User: The target is 2-dehydropantoate 2-reductase from a Synergistaceae bacterium.

Target sequence: MEDFFLRTGIEYDIPEDMITSLWKKFMMNTGLNQTSAILGFTYGMMQRSPSARALMRSAMEEAAAAAGAEGISLGTREIDDCFRIMDMLGAEGKTSMLQDIEARRLTEVEAFAGTVVDIADRHGLAVPVNRTYLRQIRAMEESF

Starting minibinder: MEPPDDSPVGKAMYRSFRERIRRRIDELRRSGEDETAERYQRFLDTVERGLEEGRDPRKVYAAMLKFDLAHF

In silico complex, binder last:
């Protein structure tokens, strides 16, 4: 639980591609966390729904395009890795964003979809899925 | 405290990490796992202190990624 913390301090060696790994994690959050929160889906429901998976992919493709505009290469391999990770998660689990919604807490939508939209606006990119997610989740938050 | 702006997503991911680890600390305390909660709190304090002292933000991001491997 965590031996990781016994080795920590922040003296850990930096992975060669740490910036790309950070963007990949960000991309997964934009797809998985936000889609699951809007749908009210556990990981198992996300795993079993072709339509939910398609939404997740669409959101991640926009994050990947935003990464590309910032000089970070995220392609099909990185997106497919995110699905492999999700497919290994316990079926009854819920993202932290879905947990926020259920608790009627403000979510991290500004950090995720908000950031995608901000990058896209600076670069003239269209990110309609994340812009819609931003609006949808904000609307949910306003009802709390 | 926020990391330096050398990655446009770094601030976003740090805020997300901080919120999740704080929530985990609260859960651990509610279940009576105070020693584990204190270790998590010290980890968070160490990360925040490093940022205040101007440490390389990439080391902060690496620590966050290692902590956050299976959390979404």
């Amino acid at each position: 639980m965590e031996d990781f913390f016994l080795r920590t301090g922040i003296e850990y060696d930096i992975p060669e591609d740490m910036i790309t790994s950070l963007w990949k994690k960000f991309m997964m959050n934009t797809g998985l966390n936000q889609t699951s929160a809007i749908l009210g889906f556990t990981y198992g429901m996300m795993q079993r729904s072709p339509s939910a998976r398609a939404l997740m992919r669409s959101a991640m493709e926009e994050a990947a395009a935003a990464a590309g505009a910032e000089g970070i290469s995220l392609g099909t391999r990185e997106i497919d890795d995110c699905f492999r990770i999700m497919d290994m998660l316990g079926a009854e689990g819920k993202t932290s964003m879905l947990q926020d919604i259920e608790a009627r807490r403000l979510t991290e939508v500004e950090a995720f979809a908000g950031t995608v939209v901000d990058i896209a606006d600076r670069h003239g990119l269209a990110v309609p899925v994340n812009r819609t997610y931003l609006r949808q989740i904000r609307a949910m938050e306003e009802s709390f | 405290m926020e990391p330096p702006d050398d990655s446009p997503v770094g601030k976003a991911m740090y805020r997300s990490f901080r919120e999740r680890i704080r929530r985990r600390i609260d859960e651990l305390r509610r279940s009576g796992e105070d020693e584990t909660a204190e270790r998590y709190q010290r980890f968070l304090d160490t990360v925040e202190r490093g940022l205040e002292e101007g440490r390389d933000p990439r080391k902060v991001y690496a620590a966050m990624l290692k902590f956050d491997l299976a959390h979404f």

Advisor: All structures and binding changes discussed here are a computational model's predictions, not experimental observations.

User: What does M64I/K66A do?

Advisor: Both sit in the binder's third helix, where Met64 grazes target Leu22 and Lys66 packs against target Tyr12. The variant is a poorer predicted binder. It has no reliable pose, so lost packing against Tyr12 is only a possible explanation.

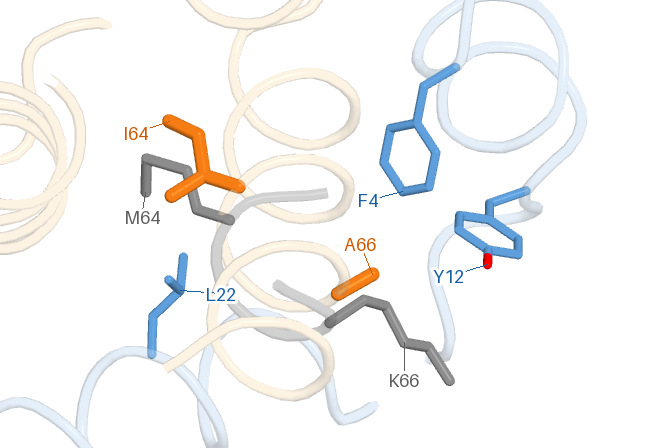
M64I/K66A near target Phe4, Tyr12 and Leu22, with old side chains gray, new ones orange and target residues blue. The close-ups each come from a single predicted structure, whose polar contacts are dashed; the text goes by what most predictions agree on, which may be fewer bonds.

User: What about A63R/K66W?

Advisor: In that same helix, Ala63 rests on target Ile10, and Lys66 on Tyr12. This is expected to be a much weaker binder. The model cannot place it confidently; perhaps the larger side chains crowd the surface.

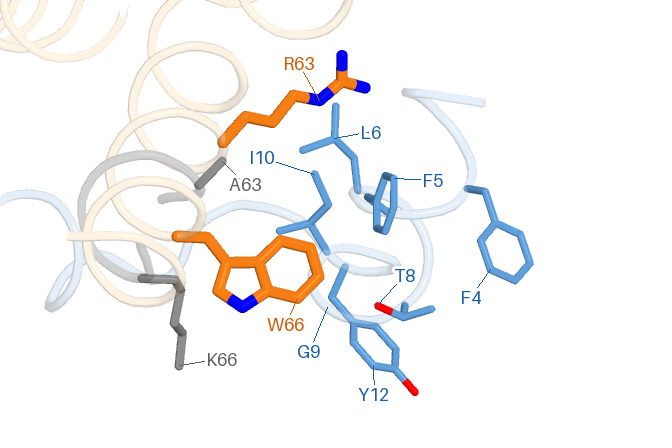
A63R/K66W near target Phe5, Ile10 and Tyr12.

User: And S16P/F43P?

Advisor: Ser16, in the first helix, hydrogen-bonds to target Glu108 and touches Phe112. Phe43, in the second, lies against target Phe5. The variant comes out behind in the prediction, with no trustworthy pose. Proline lacks the backbone hydrogen that helices depend on, so either change could disturb the fold.

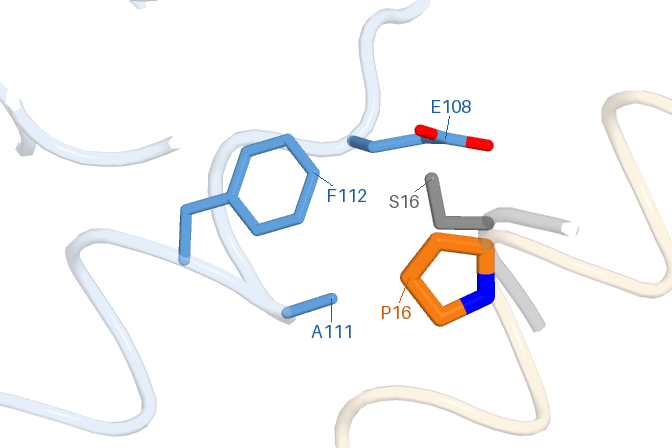
S16P near target Glu108, Ala111 and Phe112.

User: How does A62F/F72Q fare?

Advisor: Third-helix Ala62 brushes target Pro15 and Met18. The terminal Phe72 nestles among target Lys25, Met28, Leu32, Ile85 and Leu89, and its backbone hydrogen-bonds to Ser96. The pair is expected to reduce affinity sharply. The pose is uncertain, leaving added bulk at 62 and lost hydrophobic packing at 72 both plausible causes.

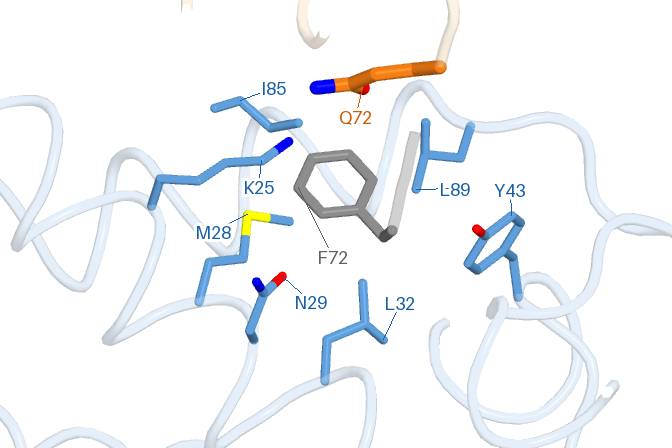
F72Q, laid onto the earlier design's pose, near target Lys25, Met28, Leu32, Ile85 and Leu89.

User: What happens with E19H/K59R?

Advisor: First-helix Glu19 just reaches target Glu108, while third-helix Lys59 packs against target Ile10 and Ile14. This is a better predicted binder and becomes the current lead. His19 hydrogen-bonds to target Asp100 and Glu108, and Arg59 lies against Phe5, although binder Ser16 loses its bond to Glu108. Replacing an acid with a hydrogen-bond donor probably suits this acidic patch, but neither change is tested alone.

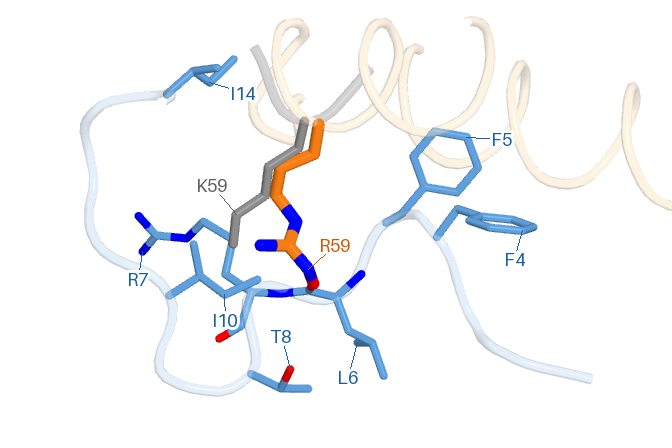
K59R near target Phe5, Ile10 and Ile14.

User: What does F43A/R55A do to that lead?

Advisor: Phe43 now has no consistent target contact, and Arg55, in a binder loop, packs against target Phe5. Predicted binding is essentially unchanged, so the current lead stays. Neither alanine holds a contact, suggesting that both original side chains are dispensable here.

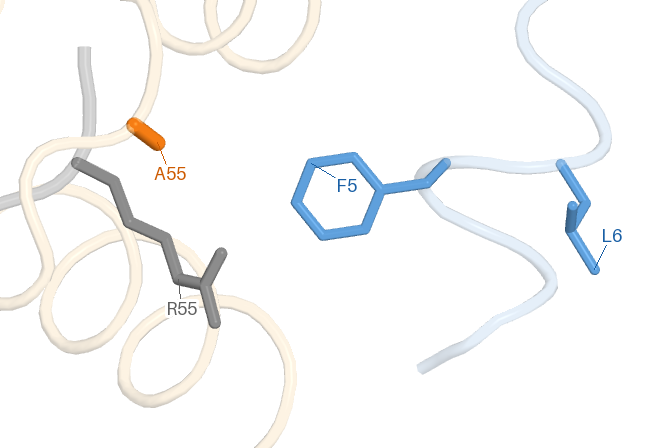
R55A near target Phe5 and Leu6.

User: And R20Y/H71R?

Advisor: First-helix Arg20 touches target Ser96 and sits near the similarly charged Lys25. His71, ending the third helix, has a backbone hydrogen bond with that lysine. The variant comes out level in the prediction and is not kept. Tyr20 skims Ser96, Arg71 makes no lasting contact, and binder Asp68 also loses its bond to Lys25. Relief from charge repulsion may offset those losses.

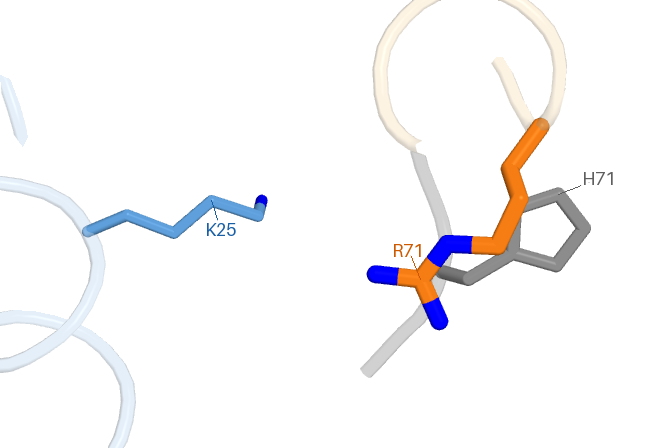
H71R near target Lys25, with the old binder laid onto the new pose.

User: What about P4I/Y61F?

Advisor: Pro4, in the binder's opening loop, has no stable contact, while third-helix Tyr61 rests on target Leu22. This is expected to be a much stronger binder and becomes the current lead. Ile4 packs against target Met18 and Leu22, and Phe61 stays on Leu22. The pose shifts, bringing binder Met1 onto target Ile72 and binder Arg15 onto target Glu110. Fuller coverage of the hydrophobic patch is a likely reason, though the two changes cannot be separated.

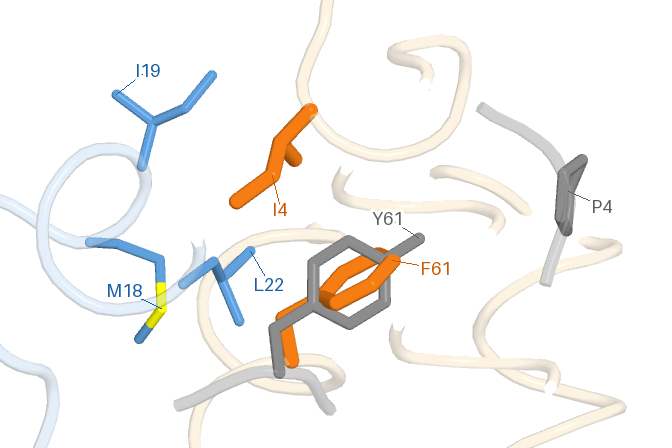
P4I/Y61F near target Met18, Ile19 and Leu22.

User: How does S7P/V9L compare?

Advisor: Ser7, in the loop before the first helix, grazes target Ile19. Val9, within that helix, packs against target Leu22, Trp23 and Phe26. The variant comes out far behind in the prediction. Leu9 keeps those three partners, but Pro7 has no persistent contact and binder Met1 leaves target Ile72. That hardly explains so large a drop; proline may disrupt the start of the helix, or leucine may fit less well.

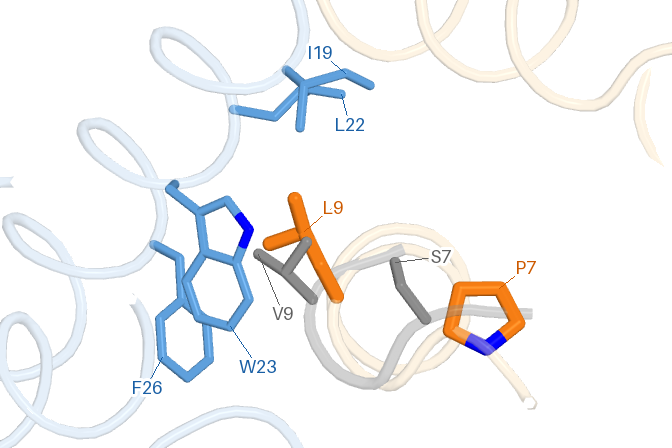
S7P/V9L near target Ile19, Leu22, Trp23 and Phe26.

User: What does D68S do by itself?

Advisor: Asp68, in the third helix, has no consistent target contact in the current lead. The change is expected to enhance affinity and is carried forward. Ser68 makes no steady contact either. Binder Ala63 gains target Phe5, while binder Arg20 moves away from the like charge of target Lys25 and binder Phe72 leaves target Met28. The benefit seems indirect, and the contacts do not settle its cause.

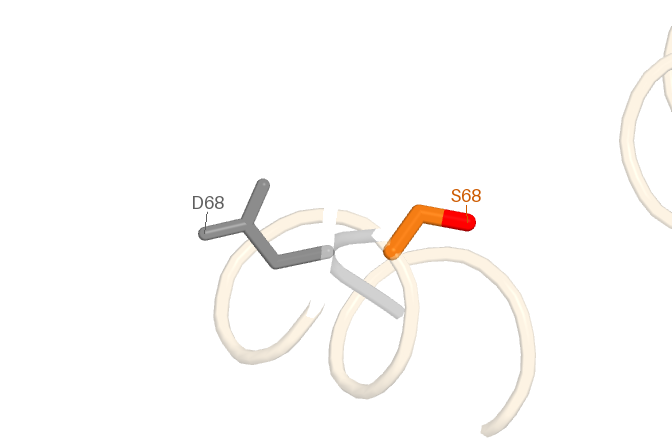
D68S, with no target residue close enough to be drawn.

User: And V9I/R23V?

Advisor: Val9 now touches target Ile19 as well as Leu22, Trp23 and Phe26. Arg23, further along the first helix, forms a salt bridge with target Asp100, hydrogen-bonds to Ser96 and Gln99, and lies against the positive Arg105. This is a comparable predicted binder, so the current lead stands. Ile9 keeps all its partners except Ile19, while Val23 touches only Arg105. Arginine's polar bonds may be partly cancelled by repulsion from Arg105.

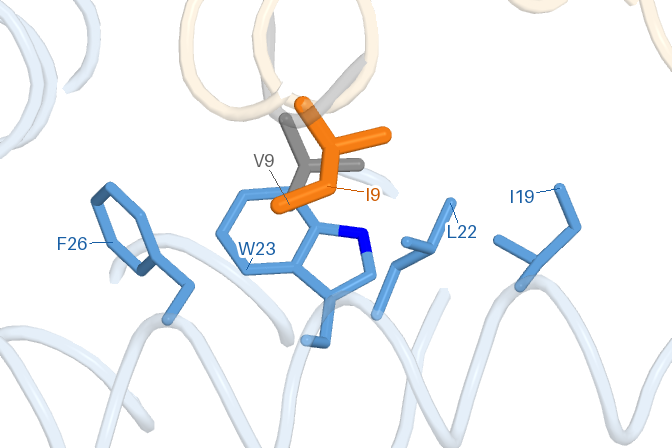
V9I near target Ile19, Leu22, Trp23 and Phe26.

User: What happens with R59L/A62G?

Advisor: In the third helix, Arg59 packs against target Ile14, and Ala62 lightly touches Ile14 and Met18. Expected affinity barely moves, and the variant is not kept. Leu59 reaches target Met1, Phe5, Tyr12 and Ile14, and Gly62 forms a backbone hydrogen bond with Asp13. Glycine's cost to helix stability, or binder Ile4 leaving target Leu22, could offset these additions.

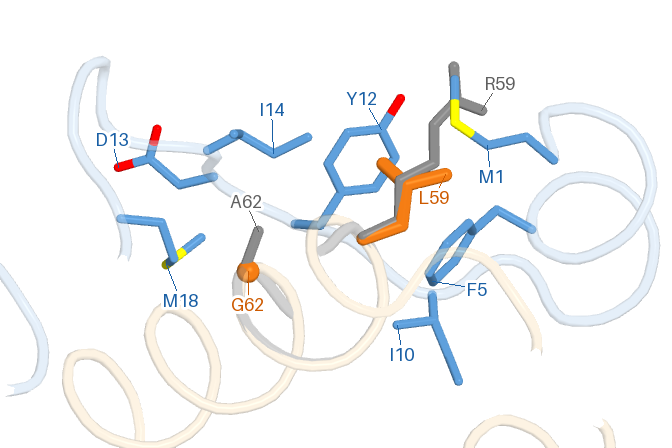
R59L/A62G near target Met1, Phe5, Tyr12, Asp13 and Ile14.

User: What about V9I/R15Q?

Advisor: Val9 sits on the hydrophobic patch around target Trp23, and Arg15, also in the first helix, rests on target Ala111. The prediction is about even, leaving the current lead in place. Ile9 again holds Leu22, Trp23 and Phe26, while Gln15 only brushes Ala111. Position 9 seems to accept isoleucine, which branches near the backbone as valine does.

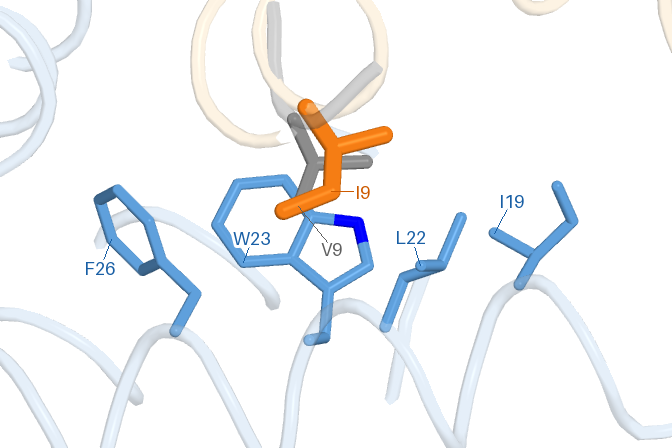
V9I near target Ile19, Leu22, Trp23 and Phe26.

User: How does R20Y fare alone?

Advisor: Arg20 now hydrogen-bonds to target Asn29 and forms a salt bridge with Glu108. The variant is a poorer predicted binder. Tyr20 packs against target Ser96 but replaces neither interaction, which probably accounts for the loss. When R20Y/H71R came out level, Arg20 had neither bond to give up.

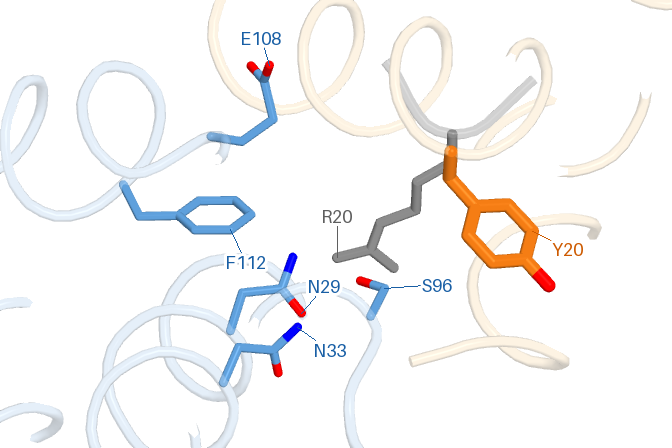
R20Y near target Asn29, Ser96, Glu108 and Phe112.

User: And S16A/F72P?

Advisor: Ser16 once more hydrogen-bonds to target Glu108 and touches Phe112, while Phe72 no longer has a stable contact. The pair is expected to reduce affinity. Ala16 keeps only Phe112, Pro72 grazes target Tyr43, and binder Arg20 loses its salt bridge to Glu108. However, binder Arg15 and His19 gain bonds to that glutamate, so the contacts give no clear explanation.

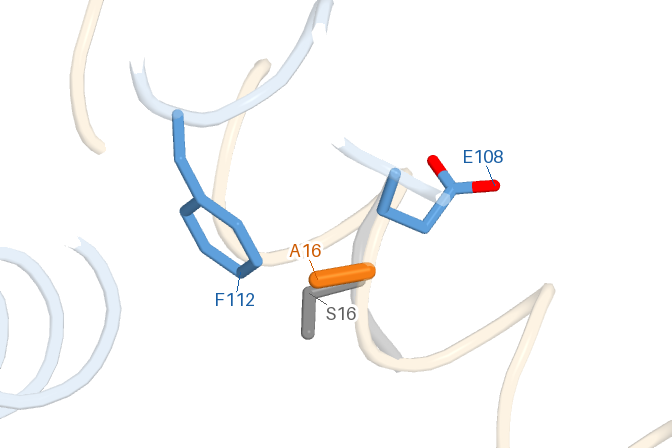
S16A near target Glu108 and Phe112.

User: What does R23V/V60A do?

Advisor: Arg23 bonds to target Ser96, Gln99 and Asp100, and third-helix Val60 just touches target Phe5. This is expected to be a weaker binder. Val23 retains only Arg105, Ala60 makes no lasting contact, and the pose shifts, taking binder Thr46 and Ala63 off Phe5. Since R23V was tolerated alongside V9I, the smaller residue at 60, or the combination, is the likelier cause.

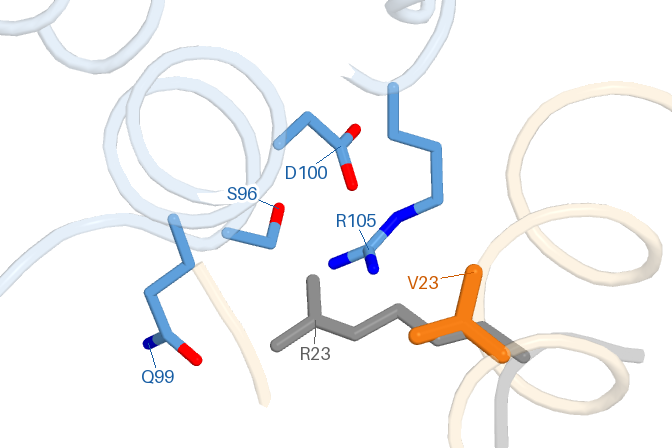
R23V near target Ser96, Gln99, Asp100 and Arg105.

User: What about S16A/R23V?

Advisor: These first-helix changes replace the serine bonded to target Glu108 and the arginine bonded to Ser96, Gln99 and Asp100. The variant comes out level in the prediction and is not kept. Ala16 packs against target Phe112 and Val23 against Arg105, while binder Arg15 gains a salt bridge to Glu108, perhaps compensating. This suggests that the loss with S16A/F72P involves the proline rather than the alanine alone.

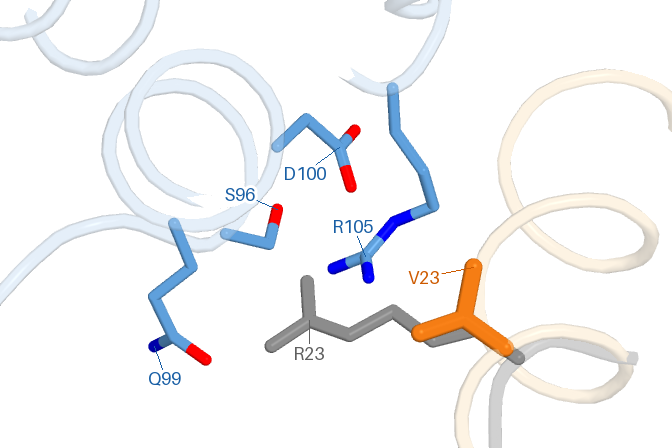
R23V near target Ser96, Gln99, Asp100 and Arg105.

User: And R15Q alone?

Advisor: Arg15 rests on target Ala111 in the current lead. The result is a similar predicted binder, and the lead stays. Gln15 makes only glancing contact with Ala111, so the arginine appears to contribute little.

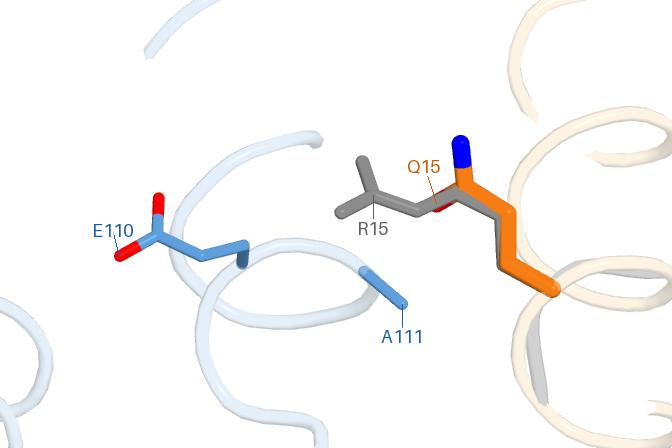
R15Q near target Glu110 and Ala111.

User: Which design is best overall, and what does this target want?

Advisor: The best carries P4I/E19H/K59R/Y61F/D68S and is a much better predicted binder than the start, with a confidently modelled interface.

Its sequence: MEPIDDSPVGKAMYRSFRHRIRRRIDELRRSGEDETAERYQRFLDTVERGLEEGRDPRRVFAAMLKFSLAHF

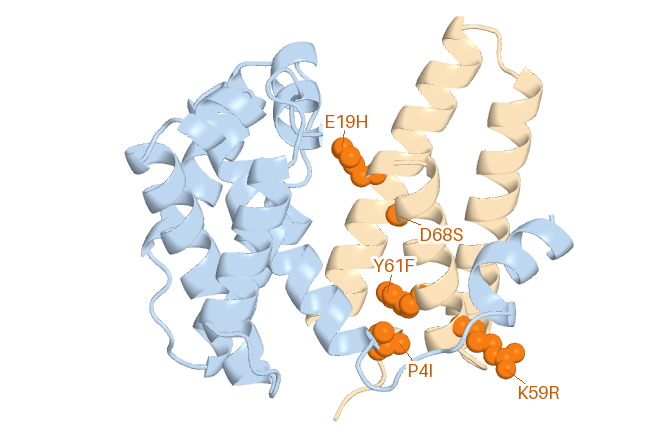
The whole final complex, with the target pale blue, the binder pale orange and side chains that differ from the start as orange spheres.

The predictions favor hydrophobic side chains over target Met18, Ile19, Leu22, Trp23 and Phe26, supplied by binder Ile4, Val9, Met13, Phe61 and Leu65, with isoleucine also tolerated at 9. Facing target Asp100 and Glu108, they favor hydrogen-bond donors and positive charge, namely binder His19 and Arg20. The binder's second and third helices also cover target Phe5, Tyr12 and Ile14. Serine is preferred to aspartate at binder position 68, while positions 15, 16 and 23 are more forgiving.

The predictions argue against tyrosine at 20 once arginine pairs with Glu108. They also disfavor variants that introduce proline, replace Lys66, enlarge Ala62 or Ala63, or carry V9L, V60A or F72Q, although all of those changes come in pairs, so individual blame remains uncertain.